Designing an antibody Fv against the bacterial UPF0235 protein ENN35_05665

An asparagine, followed by a glycine in a tight turn between two strands, was the landmark of this site on the bacterial UPF0235 protein ENN35_05665. A glutamate and a lysine led into the turn, and nearby strands offered both hydrophobic and charged side chains.

Target sequence: MLHITEKNGGVIFAVRVLPRSSRSEIAGLHGGALKVRITAAPVEGKANEACVACIADFLGVPKSRVEIIAGSTAKNKRLFVAGMTRTQVESRINDL

Starting Fv: VH: QVQLQQSGAELVRPGTSVKISCKASGYTFTTYDIGWVKQRPGHGLEWIGDIWPLLGNTNYNEKFKGKATLTADTSSSTAYMQLSSLTSEDSAVYFCATYRGLISYWGQGTTLTVSS VL: DIQMTQSSSSFSVSLGDRTTITCKASEDIEGLLAWFQQKPGNAPRLLISGDNKLHTGVPSRFSGSGSGKDYTLSITSLQTEDVATYYCQQFHGDSYTFGGGTKLEIK

Computed backbone of the complex, before any changes:
């Protein structure tokens, strides 16, 4: 189950990034984190940009509403998504 | 440019109430929480609570439940904090701030003096 | 509530020196911490949040580090404008809590 903190006018949740995958996609849940496959190599900003883009697309929000607030250089990250509720995120996860 | 403009200084007597305003501009008011912070000399900064203007959801520091009431008026992009049953311990500078994941913007502060 | 402790209430350091300010959380906050600078008569100013993200206009001589419960703010090559009180703040839990502040003075 994804743990979602609702605060700051949005939601915070954990993501685990799997780089160098064959395609970009949301790959389910693992250990309380949302797994995100990306094709980009795990170098500097490329993986982060791909992660933000993948999450924004999955949630149906502009990329500007998605920020990595912890773990910028790690596979385990914390993301903040502005203007969303816990229920909205849970609904998208249930459709996986 | 995000700006938070607070109402002016207040001098009030114990046992009364006061309402401090925080007018936001430069961003979509309903998108982010407005938080309130108390600062007394020698006591540092204390978080009072926050409100999400879109839904009116509030979250309070337990210490300030019953003391502070947070509201927001989306039509004027203004958040309010009412402090009730004032005592000398409520004399402080009060800040509003908009908290966004990694970035926050603060109002200029409102000085409240509770004096008999 | 998550308690934030800044063990030093004040430092006196020389211009151009390096200094560090420490902050300890009562539980793991997973890097969800911010550092603020405050000068008398002014609102706090965000310096750093998350994993060492500098706020716009903050000089590169400021940096943050730490994980788990233990965090530091480093200031290299101290300038006169760095005289201020510095606060850490956690935003991990449902409430925000601040450290007690560390006043930086230049000798």
């Amino acid at each position: 189950m994804l743990h979602i903190t609702e605060k700051n006018g949005g939601v915070i949740f954990a993501v685990r990034v799997l780089p160098r995958s064959s395609r970009s996609e949301i790959a389910g849940l693992h250990g309380g984190a949302l797994k995100v496959r990306i094709t980009a190599a795990p170098v500097e900003g490329k993986a982060n940009e791909a992660c933000v883009a993948c999450i924004a697309d999955f949630l149906g929000v502009p990329k500007s509403r998605v920020e990595i607030i912890a773990g910028s250089t790690a596979k385990n990250k914390r993301l903040f998504v502005a203007g969303m509720t816990r229920t909205q995120v849970e609904s998208r996860i249930n459709d996986l | 440019q995000v700006q938070l403009q607070q109402s002016g200084a207040e001098l009030v007597r114990p046992g009364t109430s006061v309402k401090i305003s925080c007018k936001a501009s430069g961003y979509t008011f309903t998108t982010y929480d407005i938080g309130w912070v108390k600062q007394r000399p020698g006591h540092g900064l204390e978080w009072i609570g926050d409100i999400w203007p879109l839904l009116g959801n509030t979250n309070y520091n337990e210490k300030f439940k019953g003391k502070a009431t947070l509201t927001a008026d989306t039509s004027s992009s203004t958040a309010y904090m009412q402090l009730s049953s004032l005592t000398s311990e409520d004399s402080a500078v009060y800040f509003c701030a908009t908290y966004r994941g990694l970035i926050s913007y603060w109002g200029q502060g409102t000085t409240l003096t509770v004096s008999s | 509530d998550i308690q934030m402790t800044q063990s030093s209430s004040s430092f006196s350091v020389s211009l151009g020196d390096r200094t560090t300010i420490t902050c300890k959380a009562s539980e793991d906050i997973e890097g969800l911490l911010a550092w603020f600078q405050q000068k008398p008569g002014n609102a706090p100013r965000l310096l750093i949040s998350g994993d060492n993200k500098l706020h716009t206009g903050v000089p590169s001589r400021f940096s943050g580090s730490g994980s788990g419960k233990d965090y530091t703010l480093s200031i290299t090559s101290l300038q006169t404008e760095d005289v201020a009180t510095y606060y850490c703040q956690q935003f991990h839990g449902d409430s925000y809590t601040f450290g007690g502040g560390t006043k930086l003075e230049i000798k």

Residues were numbered sequentially along each chain, not by an antibody convention, and binder residues are marked VH or VL. Every structure and binding outcome here was computed, and none came from an assay. Each design was made from, and compared with, the best one so far, called the baseline.

Design 1. VL S95T added a methyl group to a CDR-L3 serine that only grazed target K7. The replacement neither helped nor hurt predicted binding and was not kept. The threonine formed a backbone hydrogen bond to K7, a kind of contact that needs no particular side chain.

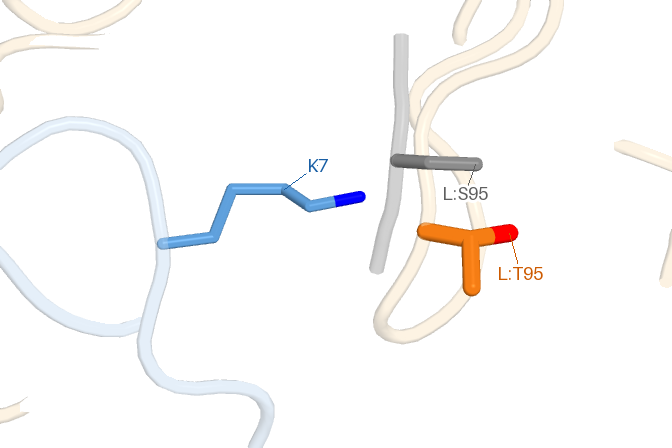
VL S95T beside target K7, with the old side chain gray, the new one orange and the target blue. Here and below, any dashes link polar atoms that lie close in one sampled model; only those that persist from model to model count as bonds in the text.

Design 2. VL D51L replaced a CDR-L2 aspartate that lay against target A70 and S72 and hydrogen-bonded to the G71 and S72 backbone and the S72 side chain. This binder was predicted to stick worse than the baseline and was dropped. No reliable pose emerged, but a leucine side chain cannot form hydrogen bonds, so the hold on this loop was probably lost.

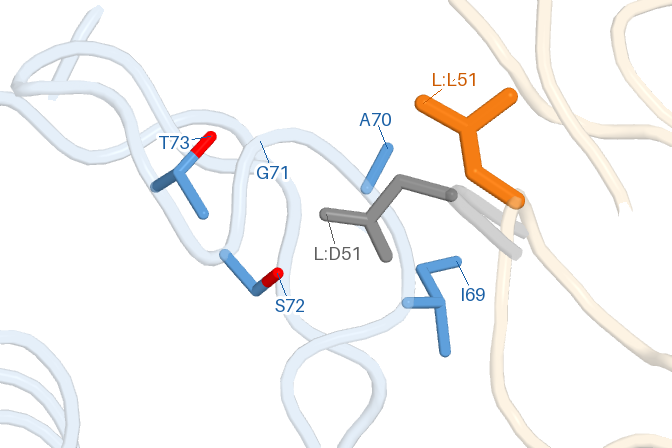
VL D51L with target I69, A70, G71, S72 and T73.

Design 3. VL Y96E put an acid in place of a CDR-L3 tyrosine that rested on target K7 and hydrogen-bonded to N8. Binding was expected to decrease, so the baseline stood. The complex could not be modelled with confidence, leaving the cause unclear. A negative charge near the target lysine was evidently not enough.

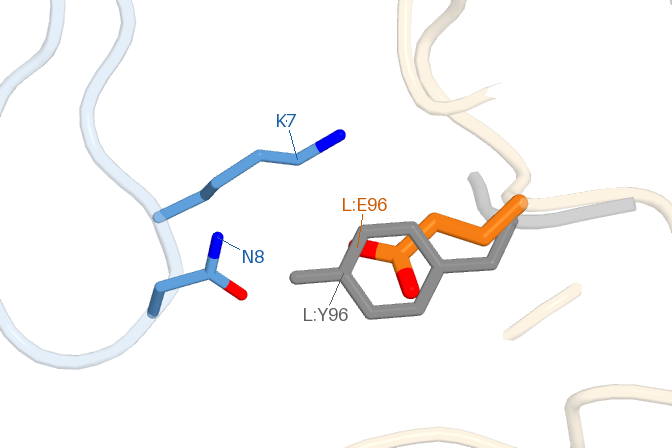
VL Y96E, laid onto the earlier pose, near target K7 and N8.

Design 4. VH D33W was paired with VL G50L. The CDR-H1 aspartate had touched target N8 and hydrogen-bonded to the backbone of N8 and G9, while the CDR-L2 glycine had brushed target I69. The pair hurt predicted binding and was discarded. The binder's position was uncertain. Lost hydrogen bonds or added bulk could have been responsible, and neither replacement could be blamed alone.

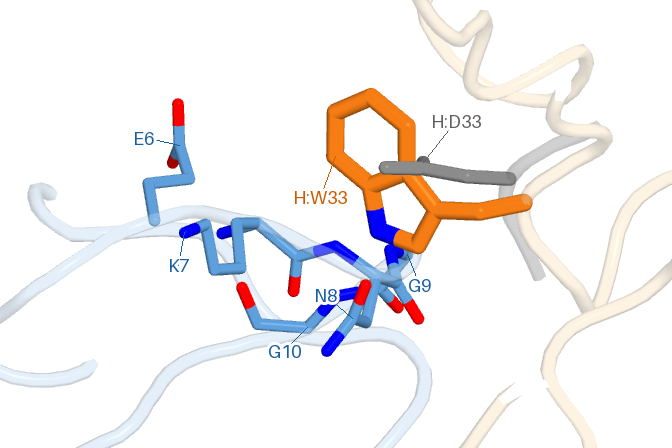
VH D33W, laid onto the earlier pose, against target E6 through G10.

Design 5. VL H92F and VL Y96N changed CDR-L3 together. The histidine had scarcely reached target K7 and R78, while the tyrosine had contacted K7 and N8. The binder bearing both was predicted to stick far better and became the baseline. VL N96 hydrogen-bonded to target K7, whereas VL F92 remained at the margin. Elsewhere, VH W52, L55 and R100 gained packing against target G10, T85 and F80, respectively. A small, neutral polar residue may have let the Fv settle around the turn in a way that neither tyrosine nor glutamate allowed.

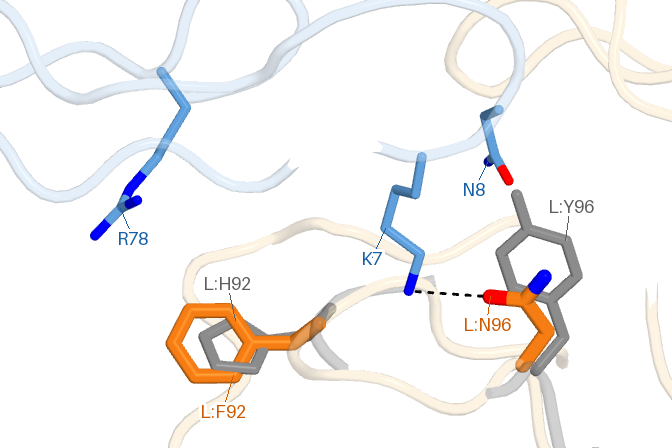
VL Y96N and VL H92F with target K7, N8 and R78.

Design 6. VL N96Y restored tyrosine in place of the asparagine bonded to target K7, leaving VL F92 unchanged. Binding was expected to fall sharply, so asparagine stayed. The tyrosine resumed its former contacts with target K7 and N8. This reversal isolated VL position 96 and showed that the preceding gain depended heavily on asparagine, at least alongside VL F92.

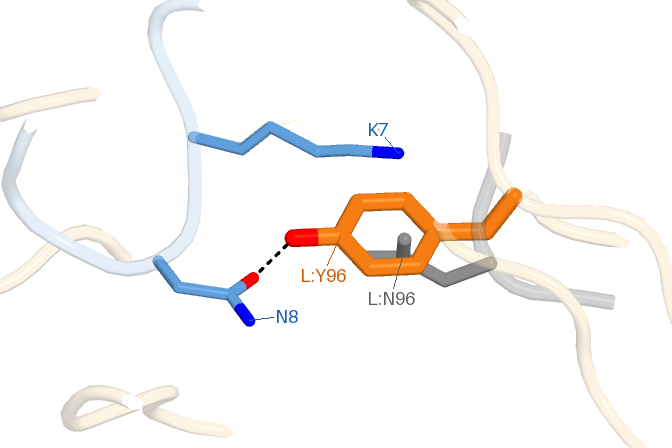
VL N96Y beside target K7 and N8.

Design 7. VH D33G removed the side chain bonded to the target's N8 and G9 backbone, and VH L102F enlarged a CDR-H3 leucine that leaned on target I69. Together they badly hurt predicted binding and were rejected. No trustworthy pose was obtained. Both designs that altered VH D33 had fared worse, suggesting that its hydrogen bonds mattered, although each carried a second replacement.

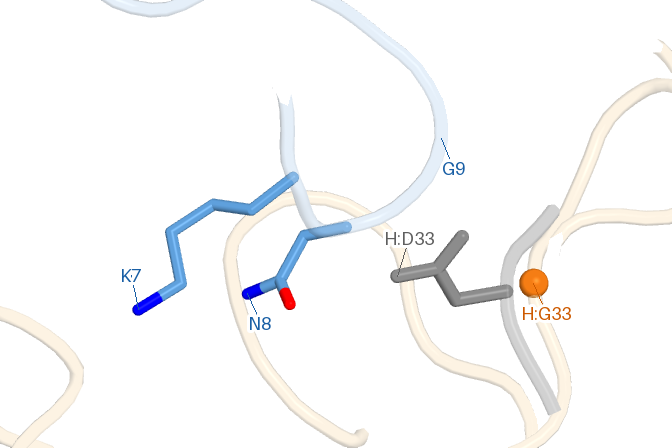
VH D33G, laid onto the earlier pose, near target K7, N8 and G9.

Design 8. VH R100Y replaced a CDR-H3 arginine that hydrogen-bonded to the target S64 backbone and lay across F80 and A82. This binder was predicted to hold less well than the baseline and was set aside. Of those partners, tyrosine kept only A82. A new backbone hydrogen bond between VL D51 and target I69 apparently did not compensate.

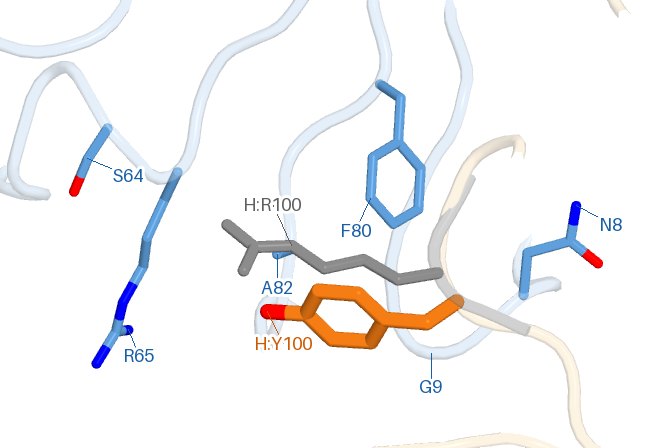
VH R100Y with target N8, G9, S64, R65, F80 and A82.

Design 9. VH Y99F removed the hydroxyl from a CDR-H3 tyrosine that sat against target N8. Binding was expected to decrease greatly, and tyrosine was retained. Phenylalanine still met N8, but VH R100 lost its packing with target F80 while VH L102 gained contact with target E67. The hydroxyl may have helped position the loop, though the direct contacts did not explain so large a loss.

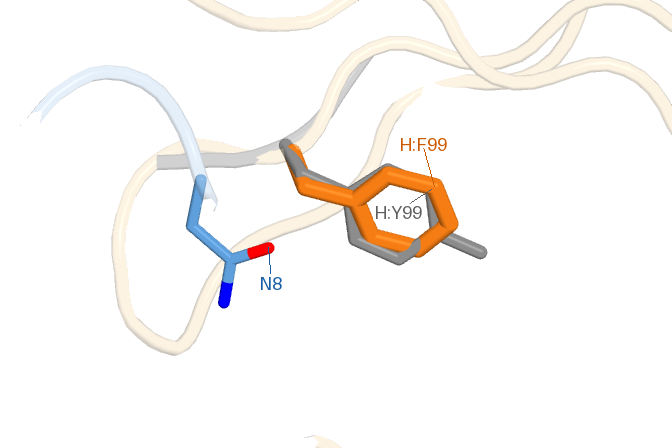
VH Y99F beside target N8.

Design 10. VL F91H altered a CDR-L3 residue whose backbone hydrogen-bonded to target K7 and which packed against N8. Predicted binding was neither helped nor hurt, so the baseline remained. Histidine kept the backbone bond and exchanged the packing for a hydrogen bond to N8, seemingly an even trade.

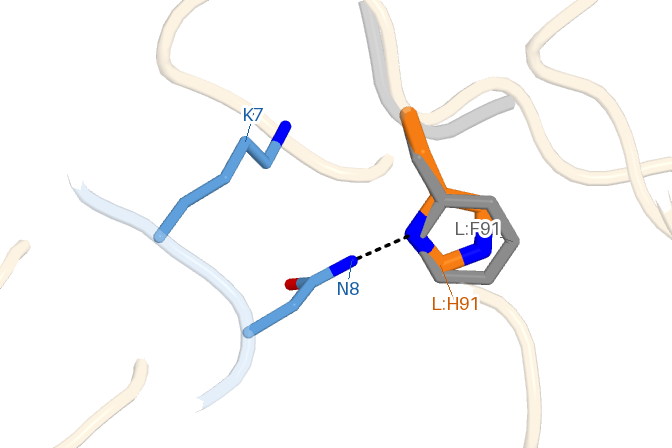
VL F91H with target K7 and N8.

Design 11. VH L102W and VL L32M replaced two leucines that shared target I69, with the VL leucine, in CDR-L1, also touching target R78. The binder bearing them was predicted to stick far worse and was not carried forward. Its placement was unreliable. Tryptophan may have crowded the patch, or flexible methionine may have fitted it poorly, but the two effects could not be separated.

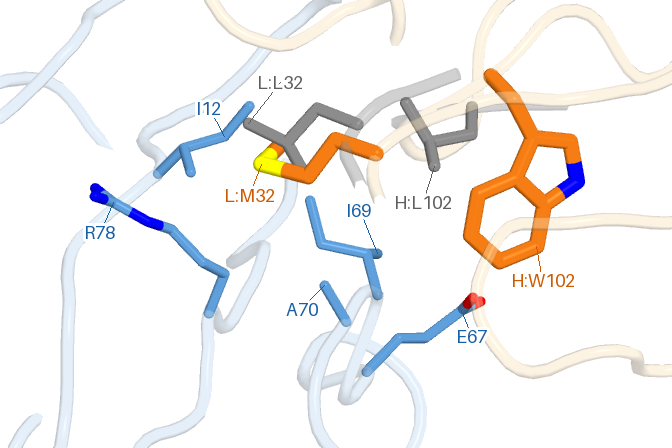
VL L32M and VH L102W, laid onto the earlier pose, with target I12, E67, I69, A70 and R78.

Design 12. VL L32S, made alone, put a small polar residue where leucine had met target I69 and R78. Binding was expected to drop steeply, and leucine stayed. The model gave no dependable pose. Serine probably left this hydrophobic contact unfilled, consistent with a need for leucine's nonpolar bulk.

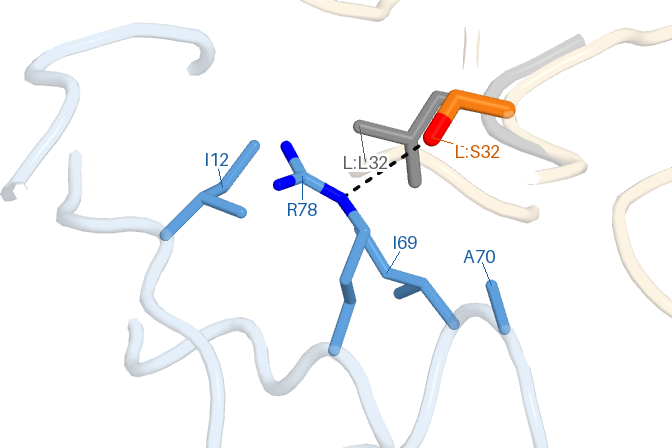
VL L32S, laid onto the earlier pose, near target I12, I69, A70 and R78.

Design 13. VH N57R replaced a CDR-H2 asparagine that hardly reached target E6. It helped predicted binding, and this design became the baseline. Arginine packed against E6, formed a salt bridge with it and hydrogen-bonded to its backbone. Its length and positive charge likely turned a marginal contact into a useful one.

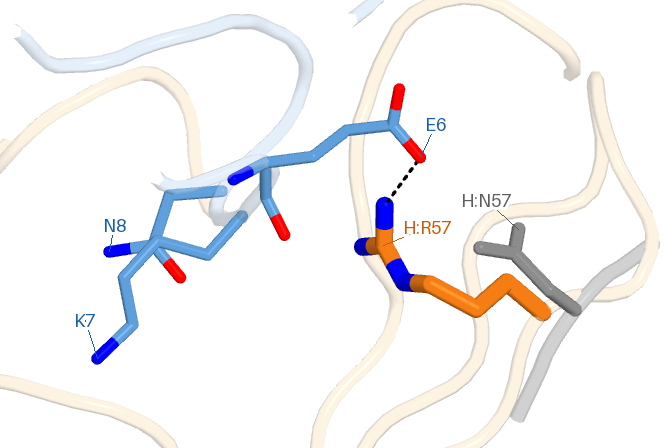
VH N57R with target E6, K7 and N8.

Design 14. VH Y32G removed a CDR-H1 ring that had touched target F80 and A82 in the starting Fv but now only skimmed G9. This binder was predicted to stick better and became the next baseline. Glycine made only glancing contact with target N8 and G9. VL D51 gained a backbone hydrogen bond with target I69, while VH R100 lost its contacts with target S64 and F80. The Fv may have shifted once the ring was gone, but the contacts offered no clear reason for the gain.

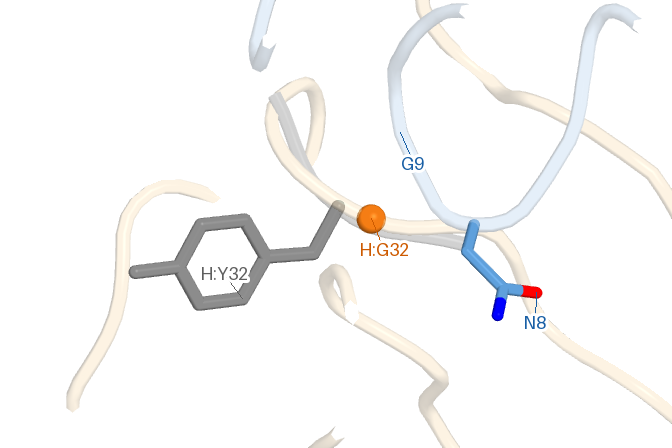
VH Y32G near target N8 and G9.

Design 15. VH R100S shortened the CDR-H3 arginine, which by now merely brushed target N8. Binding was expected to stay level with the baseline, so arginine was kept. Serine touched N8 just as lightly. Unlike tyrosine in design 8, it replaced an arginine with little contact left to lose, which probably explained the different outcome.

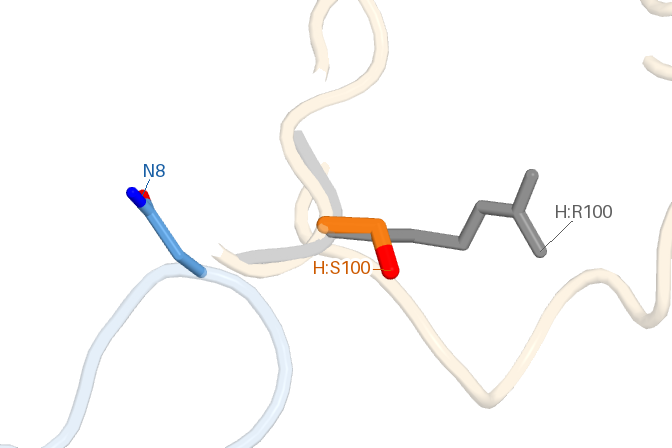
VH R100S beside target N8.

Design 16. VH R57K exchanged the arginine that held target E6 by both a salt bridge and a hydrogen bond to its backbone. The replacement hurt predicted binding and was rejected. Lysine kept the salt bridge but lost the backbone bond and placed its charge near the positive target R86. Charge alone therefore seemed insufficient, whereas arginine's branched tip can donate hydrogen bonds in several directions.

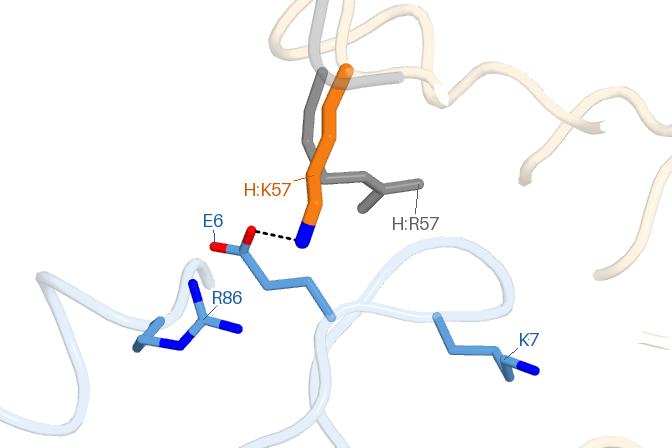
VH R57K with target E6, K7 and R86.

The best overall was design 14, which carried VH Y32G, VH N57R, VL H92F and VL Y96N. It was predicted to bind far better than the starting Fv, with a confidently modelled interface.

Final Fv: VH: QVQLQQSGAELVRPGTSVKISCKASGYTFTTGDIGWVKQRPGHGLEWIGDIWPLLGRTNYNEKFKGKATLTADTSSSTAYMQLSSLTSEDSAVYFCATYRGLISYWGQGTTLTVSS VL: DIQMTQSSSSFSVSLGDRTTITCKASEDIEGLLAWFQQKPGNAPRLLISGDNKLHTGVPSRFSGSGSGKDYTLSITSLQTEDVATYYCQQFFGDSNTFGGGTKLEIK

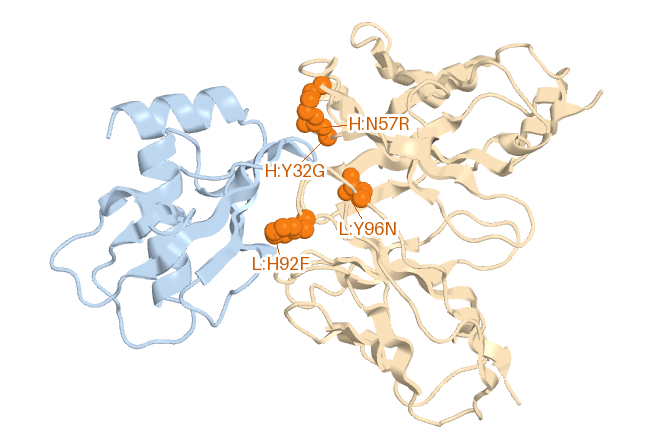
The whole final complex, with the target pale blue, the binder pale orange and side chains that differ from the start as orange spheres.

The predictions favored a binder that surrounded the target's K7, N8 and G9 with well-placed polar groups. That meant asparagine at VL 96, tyrosine at VH 99 and, less certainly, aspartate at VH 33, supported by backbone hydrogen bonds from CDR-L3 and CDR-H3. Target I69 was best met by leucine at VL 32 and probably at VH 102. At the flanks, the models preferred arginine at VH 57 for target E6 and aspartate at VL 51 for target G71 and S72. Glycine was favored over tyrosine at VH 32, while VL 91, VL 95 and, once disengaged, VH 100 each tolerated a replacement.

The predictions argued against tyrosine or glutamate at VL 96, leucine at VL 51 and serine at VL 32. They also cautioned against seemingly conservative swaps, since both phenylalanine at VH 99 and lysine at VH 57 weakened computed binding.